Mutating a nanobody against a RelE/StbE toxin

The target is a type II toxin-antitoxin system mRNA interferase toxin of the RelE/StbE family, from the Patescibacteria group.

Target sequence: MRLYFTSHFRRVFKQRCRKNQKLKIKIDRQIDLFQNNISHQSLRVHKLKGERINESAFWIEGNLRIVFVKDKQDLILTDIITHDEY

Starting nanobody, numbered sequentially along the chain: EVQLQESGGGLVQAGGSLRLSCAASGSIRNILQMGWYRQAPGKQREVVAVINSLGETDYVDSVKGRFTISRDNAKNTVYLQMNSLKPEDTAVYYCNVESLRSSDGEEWGKGTLVTVSS

Predicted starting complex, target first:
């Protein structure tokens, strides 16, 4: 699977990881796990609802999730959200 | 660590062209964005052009239509084609790479001097 990052993902990643190296390391590890096994149970992968029906999310830590779209062999990471942002 | 090697700077007449290259090596997984910045004497470093992993680009207004950023994902190399150069483009140009694994979130090249004479 090829991994791509949108400009929005980049901006949110930088904002959330500002002075938070532990979160940055956790995000990196979760992305590696996701890239190697998209169906790993610890990622708690699920589809989003409503307007984001074509998007899915996987778990990072606490209430944080990464939003992605799967397009054939491509995984496009688009956002980092909290669970409360449904 | 990501290591950056820049090339392509030099002296050129106004109206001329240059192509800058920057190769990234080392721990280069999961690059978010690559780009070029410049710093003219007495000014702050400013963004010139950026490109993300999807190939989406953005430019500072003063270079739109004259400069083109591109990348080769297989080589982790970013290019800046600079056409119709003007004396106000004279600056040190810096390569920048942002990745998930960089300790500060980004890495900078040493810079390459571009001088545009009238």
């Amino acid at each position: 699977m090829r991994l791509y990052f949108t400009s929005h993902f980049r901006r949110v990643f930088k904002q959330r990881c500002r002075k938070n190296q532990k979160l940055k390391i956790k995000i990196d590890r979760q992305i590696d796990l996701f890239q190697n096994n998209i169906s790993h149970q610890s990622l708690r992968v699920h589809k989003l609802k409503g307007e984001r029906i074509n998007e899915s999310a996987f778990w990072i830590e606490g209430n944080l999730r990464i939003v992605f779209v799967k397009d054939k062999q491509d995984l496009i990471l688009t956002d980092i959200i909290t669970h409360d942002e449904y | 660590e990501v290591q950056l090697q820049e090339s392509g700077g030099g002296l050129v007449q106004a109206g001329g062209s240059l192509r800058l290259s920057c190769a990234a090596s080392g721990s280069i997984r999961n690059i978010l964005q690559m780009g070029w910045y410049r710093q003219a004497p007495g000014k702050q470093r400013e963004v010139v052009a950026v490109i993300n992993s999807l190939g989406e680009t953005d430019y500072v207004d003063s270079v739109k239509g004259r400069f083109t950023i591109s990348r080769d994902n297989a080589k982790n190399t970013v290019y800046l084609q600079m056409n119709s150069l003007k004396p106000e483009d004279t600056a040190v140009y810096y390569c920048n790479v942002e990745s998930l694994r960089s300790s500060d979130g980004e890495e900078w090249g040493k810079g390459t001097l571009v001088t545009v004479s009238s």

All structures and outcomes here are computed predictions, untested by experiment.

The starting nanobody is the first template, the best design so far against which a mutant is judged. Its Ser103, in CDR3, only grazes the target's Gln21 and Lys24. What does proline in place of Ser103 do to predicted affinity? Nothing meaningful, and the template stays. The proline's backbone hydrogen-bonds to Lys24, while the binder's Arg101 loses its salt bridge to the target's Asp32, changes that may offset each other.

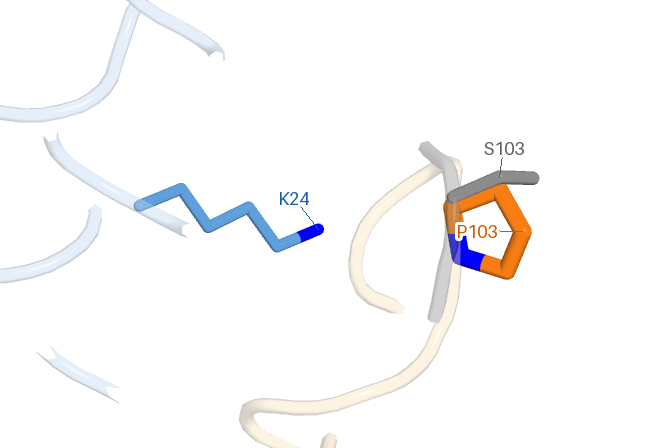
Proline in place of Ser103 beside Lys24, with the old side chain gray, the new one orange and the target's residues blue. The close-ups each come from a single predicted structure, whose polar contacts are dashed; the discussion ignores those that don't recur across predictions.

The binder's Gln33, in CDR1, packs against and hydrogen-bonds to the target's Arg10, while Asn52, in CDR2, hydrogen-bonds to the target's Ser7. What is the predicted effect on binding of glycine in place of Gln33 with phenylalanine in place of Asn52? Decline. Glycine makes no lasting contact, and the ring rests on Ser7 and Arg10. Losing both hydrogen bonds may matter, though the binder's Glu56 picks up one to Ser7, and this mutant alone cannot separate the two mutations.

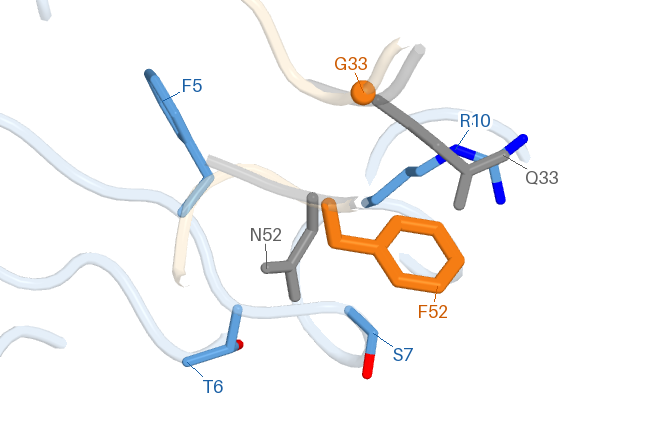
Phenylalanine in place of Asn52 and glycine in place of Gln33, near the target's Ser7 and Arg10.

Asn30, in CDR1, lies against the target's Phe5. Does isoleucine in place of Asn30 bring stronger predicted binding than the template's? No, it weakens. Isoleucine reaches the target's Ile31 as well as Phe5, but the binder's Leu100 loses touch with Phe5 and Arg101 loses its salt bridge to Asp32. The branched side chain may unsettle its neighbors.

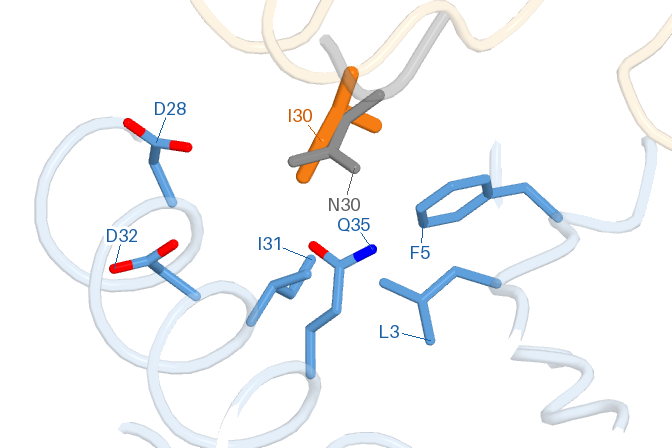
Isoleucine in place of Asn30, near the target's Phe5, Ile31 and Asp32.

Leu54, in CDR2, packs against the target's Tyr4, Thr6 and Ile76. True or false: arginine in place of Leu54 would cost the binder some predicted binding? True, a great deal, and the mutant has no reliable placement on the target. A long, charged side chain probably suits this largely nonpolar patch of strand poorly.

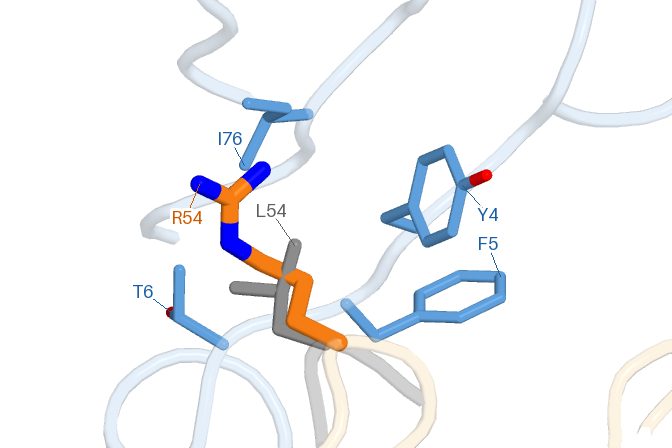
Arginine in place of Leu54, overlaid on the template's pose by the target's Tyr4, Thr6 and Ile76.

Leu32, in CDR1, nestles among the target's Phe5, Phe9, Arg10 and Phe13, whereas Asp104, in CDR3, just brushes the target's Lys24. Does lysine in place of Leu32, together with alanine in place of Asp104, weaken or strengthen predicted binding? It weakens it sharply, leaving no trustworthy pose. Burying a positive charge among three phenylalanines and beside an arginine is a plausible cause, although neither mutation is tried alone.

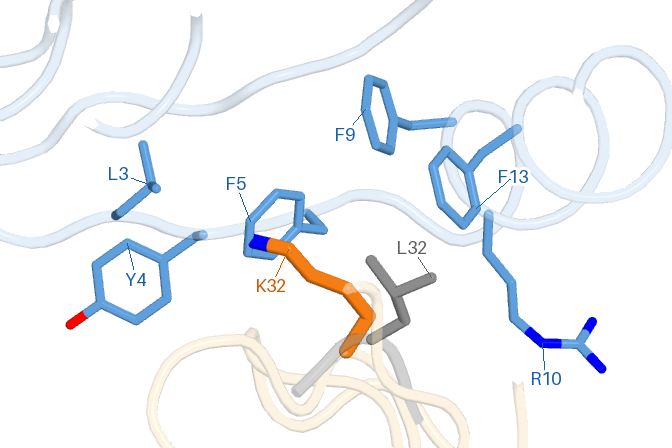
Lysine in place of Leu32, overlaid on the template's pose by the target's Phe5, Phe9, Arg10 and Phe13.

In CDR3, Leu100 sits against the target's Phe5, Phe13 and Ile31, and Gly105 hardly meets the target's Lys24. What does tryptophan in place of Leu100, with glutamate in place of Gly105, do to predicted affinity? It lowers it greatly. Tryptophan keeps those contacts and adds a hydrogen bond to the target's Asp28, but the glutamate finds no steady partner and the backbone of the binder's Ser102 lets go of Lys24. Either the bulky ring or the loss of a flexible glycine could distort the loop.

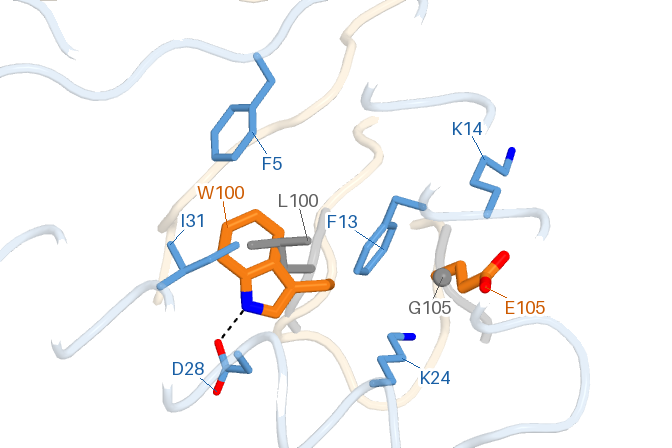
Tryptophan in place of Leu100 and glutamate in place of Gly105, with the target's Phe5, Phe13, Lys24, Asp28 and Ile31.

The template still has Gln33, hydrogen-bonded to the target's Arg10. What verdict describes the predicted change in binding with glycine in place of Gln33 alone? None, so the template stands. Glycine gives up the contact, but the binder's Val50 now packs on Arg10 and its Tyr37 hydrogen-bonds to the target's Lys14, perhaps making up for this and other small losses. The earlier decline therefore seems to require Phe52.

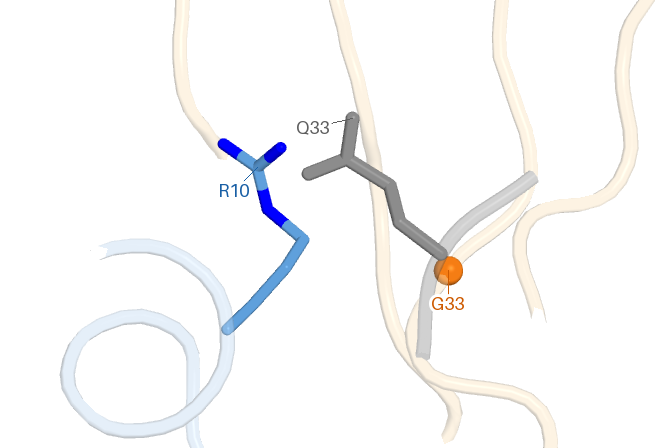
Glycine in place of Gln33, beside the target's Arg10.

Gln33 and Asn52 hydrogen-bond to the target's Arg10 and Ser7, respectively. Does glycine in place of Gln33 with tyrosine in place of Asn52 give stronger predicted binding? No, it about matches the template, which is kept. Tyrosine lies against Arg10, and both hydrogen bonds are again gone, so their loss cannot by itself explain the phenylalanine result. Tyrosine's hydroxyl may suit these polar surroundings better, but the contacts do not settle it.

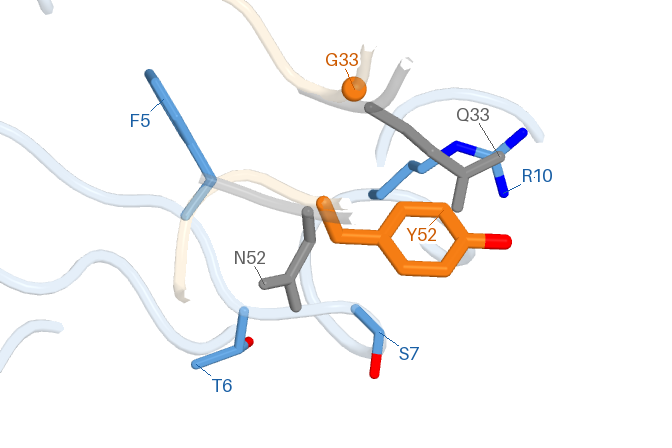
Tyrosine in place of Asn52 and glycine in place of Gln33, near the target's Ser7 and Arg10.

Asn30 touches only the target's Phe5. True or false: tyrosine in place of Asn30 would cost some predicted binding? False; it gains, and this mutant becomes the template. The ring spreads over the target's Leu3, Phe5, Ile31 and Asp32, with hydrogen bonds to Asp32 and Gln35, and the binder's Arg29 gains a salt bridge to Asp28. Unlike isoleucine, tyrosine can both cover the nonpolar patch and bond to its polar rim, which likely explains the difference.

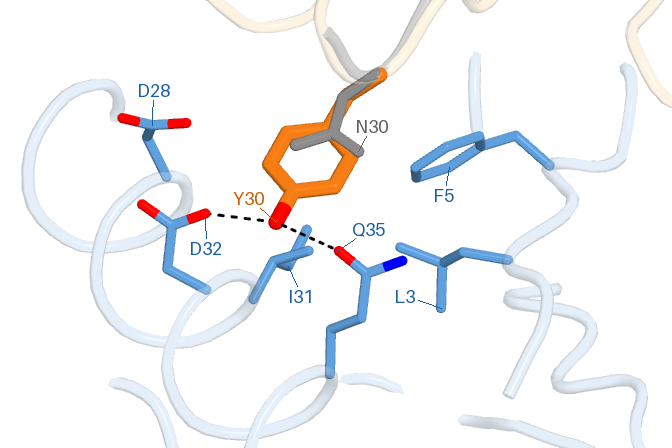
Tyrosine in place of Asn30, among the target's Leu3, Phe5, Ile31, Asp32 and Gln35.

In the Tyr30 template, Asn52 still hydrogen-bonds to the target's Ser7. Does glutamate in place of Asn52 weaken or strengthen predicted binding? Neither, and the mutation is set aside. Glutamate only skims Ser7 and Arg10, forming no salt bridge despite the opposite charge nearby. The asparagine's hydrogen bond appears dispensable.

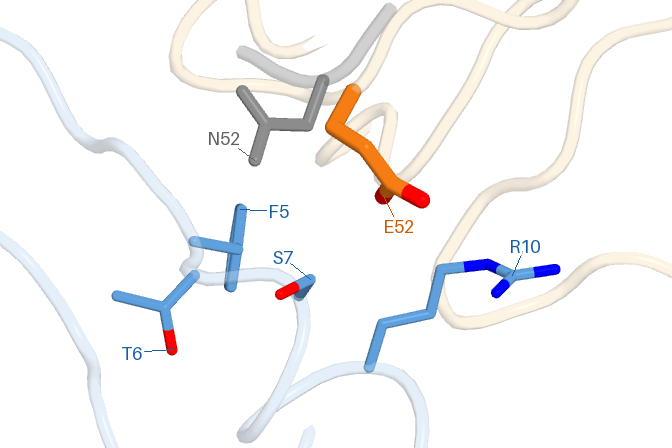
Glutamate in place of Asn52, near the target's Ser7 and Arg10.

Leu100 rests on the target's Phe5, Phe13 and Ile31. What does glutamine in place of Leu100 do to predicted affinity? It lowers it steeply, and no dependable pose emerges. Glutamine is close to leucine in size, so the likely trouble is a polar amide on a greasy surface that offers it few hydrogen bonds.

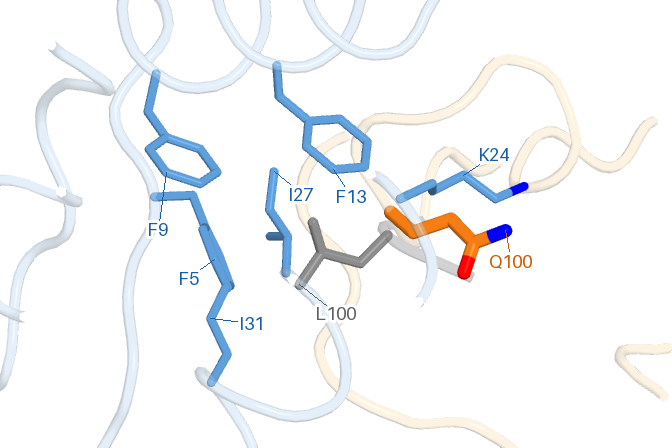
Glutamine in place of Leu100, overlaid on the template's pose by the target's Phe5, Phe13 and Ile31.

The same leucine, on its hydrophobic patch, lies not far from the target's acidic Asp28. What is predicted for binding with arginine in place of Leu100? Decline, and a large one, with the binder's position left uncertain. Any attraction to the aspartate presumably cannot repay the cost of burying a charge against phenylalanines and isoleucine.

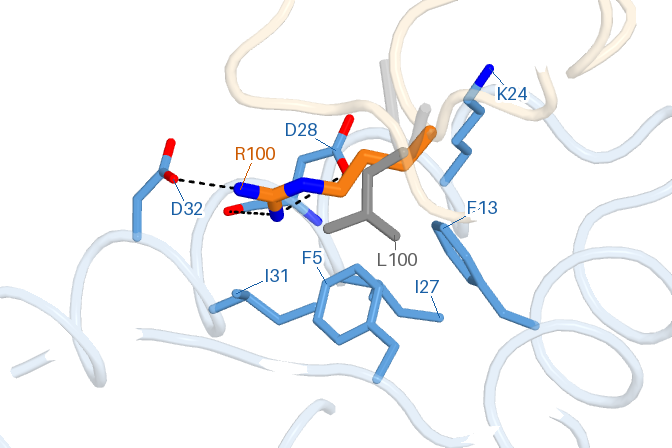
Arginine in place of Leu100, with the target's Phe5, Phe13, Asp28 and Ile31.

In the current template, Gln33 leans on the target's Arg10. Does tryptophan in place of Gln33 bring stronger predicted binding? No, binding weakens severely, and the mutant cannot be placed with confidence. Since glycine was tolerated here, the problem is probably a lack of room for so large a ring.

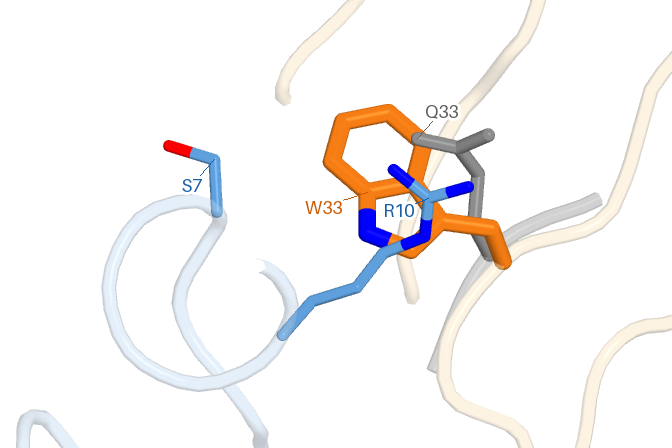
Tryptophan in place of Gln33, near the target's Ser7 and Arg10.

Leu100 remains on the target's Phe5, Phe13 and Ile31. True or false: isoleucine in place of Leu100 would cost some predicted binding? False; it gains, and the new template carries both Tyr30 and Ile100. Isoleucine keeps Phe13 and Ile31 and trades Phe5 for the target's Phe9 and Asp28. With the same size and nonpolar character but an earlier branch, it seems to fit the hollow between the target's helices more closely.

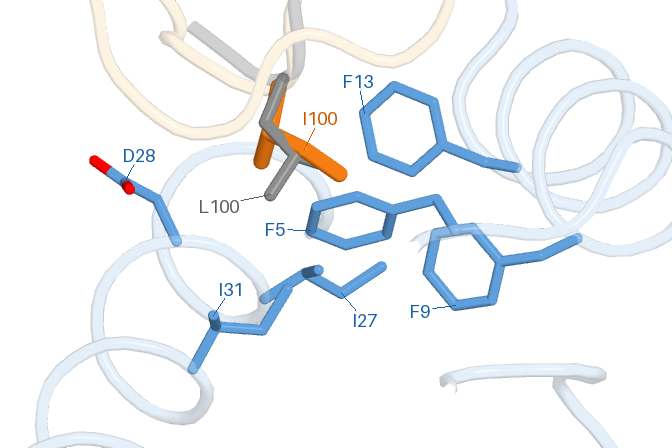
Isoleucine in place of Leu100, among the target's Phe9, Phe13, Asp28 and Ile31.

Asn52 hydrogen-bonds to the target's Ser7, and Ser102, in CDR3, now makes only glancing contact with the target's Lys24. Does glutamate in place of Asn52, with tyrosine in place of Ser102, weaken or strengthen predicted binding? It strengthens it, and both mutations join the template. Glutamate now packs against and hydrogen-bonds to Ser7, while the tyrosine has no stable contact with the target. The binder's Arg29 and Tyr30 also settle onto Asp32 and Asp28, respectively. Glutamate alone made no difference on an earlier template, so the gain may reflect a subtle shift in fit and cannot be assigned to either mutation.

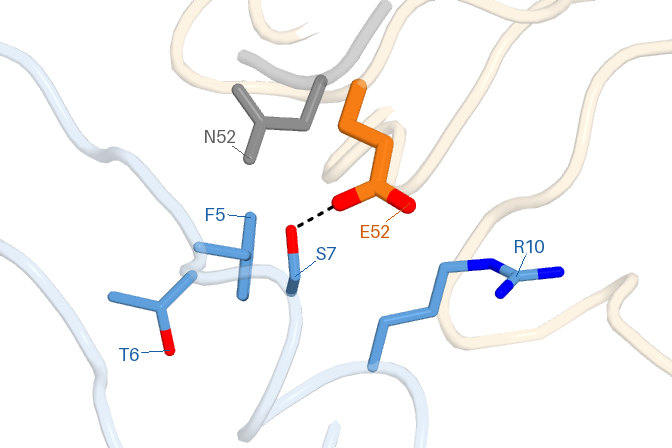
Glutamate in place of Asn52, with the target's Ser7 and Arg10.

Ser53, in CDR2, touches the target's Phe5 and hydrogen-bonds to its backbone, while Glu98, in CDR3, forms salt bridges with the target's Arg10 and Lys14. What does aspartate in place of Ser53, with tryptophan in place of Glu98, do to predicted affinity? It lowers it drastically, and the binder adopts a different pose. Aspartate takes over the bridges to Arg10 and Lys14, and tryptophan lands on the target's Phe13, Lys14, Cys17, Arg18 and Lys24. Moving the negative charge may pull the binder out of register, though the two mutations are not separated.

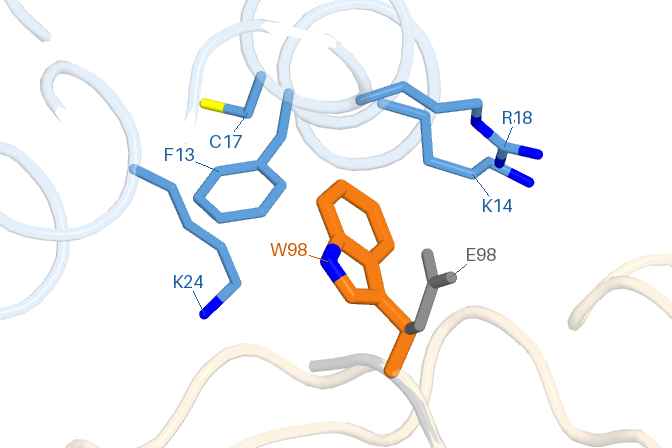
Tryptophan in place of Glu98, with the old binder overlaid on the new pose by the target's Phe13, Lys14, Cys17, Arg18 and Lys24.

Ile100 now contacts the target's Phe5, Phe9, Phe13, Ile27, Asp28 and Ile31. Which word sums up the predicted effect on binding of phenylalanine in place of Ile100? Decline, by a wide margin. The ring keeps these contacts except Phe9, but the binder's Arg29 and Tyr30 lose their added packing and Glu52 loses its hydrogen bond to Ser7. A rigid ring probably sits less deeply and props the interface apart, echoing the tryptophan mutant.

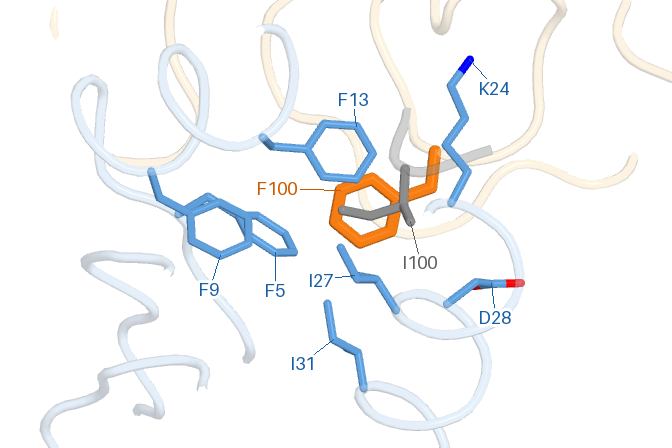
Phenylalanine in place of Ile100, among the target's Phe5, Phe9, Phe13, Ile27, Asp28 and Ile31.

The best design overall carries Tyr30, Glu52, Ile100 and Tyr102. It has a confidently modelled interface and is predicted to bind far better than the starting nanobody.

Its sequence: EVQLQESGGGLVQAGGSLRLSCAASGSIRYILQMGWYRQAPGKQREVVAVIESLGETDYVDSVKGRFTISRDNAKNTVYLQMNSLKPEDTAVYYCNVESIRYSDGEEWGKGTLVTVSS

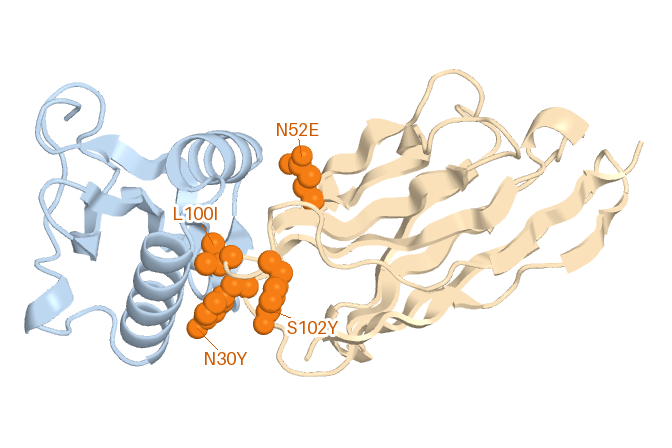
The final complex, with the target pale blue, the binder pale orange and the side chains that differ from the start as orange spheres.

So what does this target want from a binder? The predictions favor medium-sized aliphatic side chains on the hydrophobic surface around its Phe5, Phe9, Phe13 and Ile31, supplied by the binder's Leu32 and Ile100. They favor tyrosine at binder position 30, reaching from that surface to the target's Asp32 and Gln35, and keeping Leu54 against the target's Tyr4 and Thr6. Around this core, the best design pairs Glu98 with the target's Arg10 and Lys14, Arg29 with its Asp28 and Asp32, and Ser53 with the backbone of its Phe5. Binder positions 52 and 103 appear more forgiving.

The predictions argue against polar, charged or aromatic side chains at binder position 100, isoleucine at 30, tryptophan at 33 and arginine at 54. On the less direct evidence of paired mutations, they also discourage lysine at 32, phenylalanine at 52 and moving the negative charge from 98 to 53.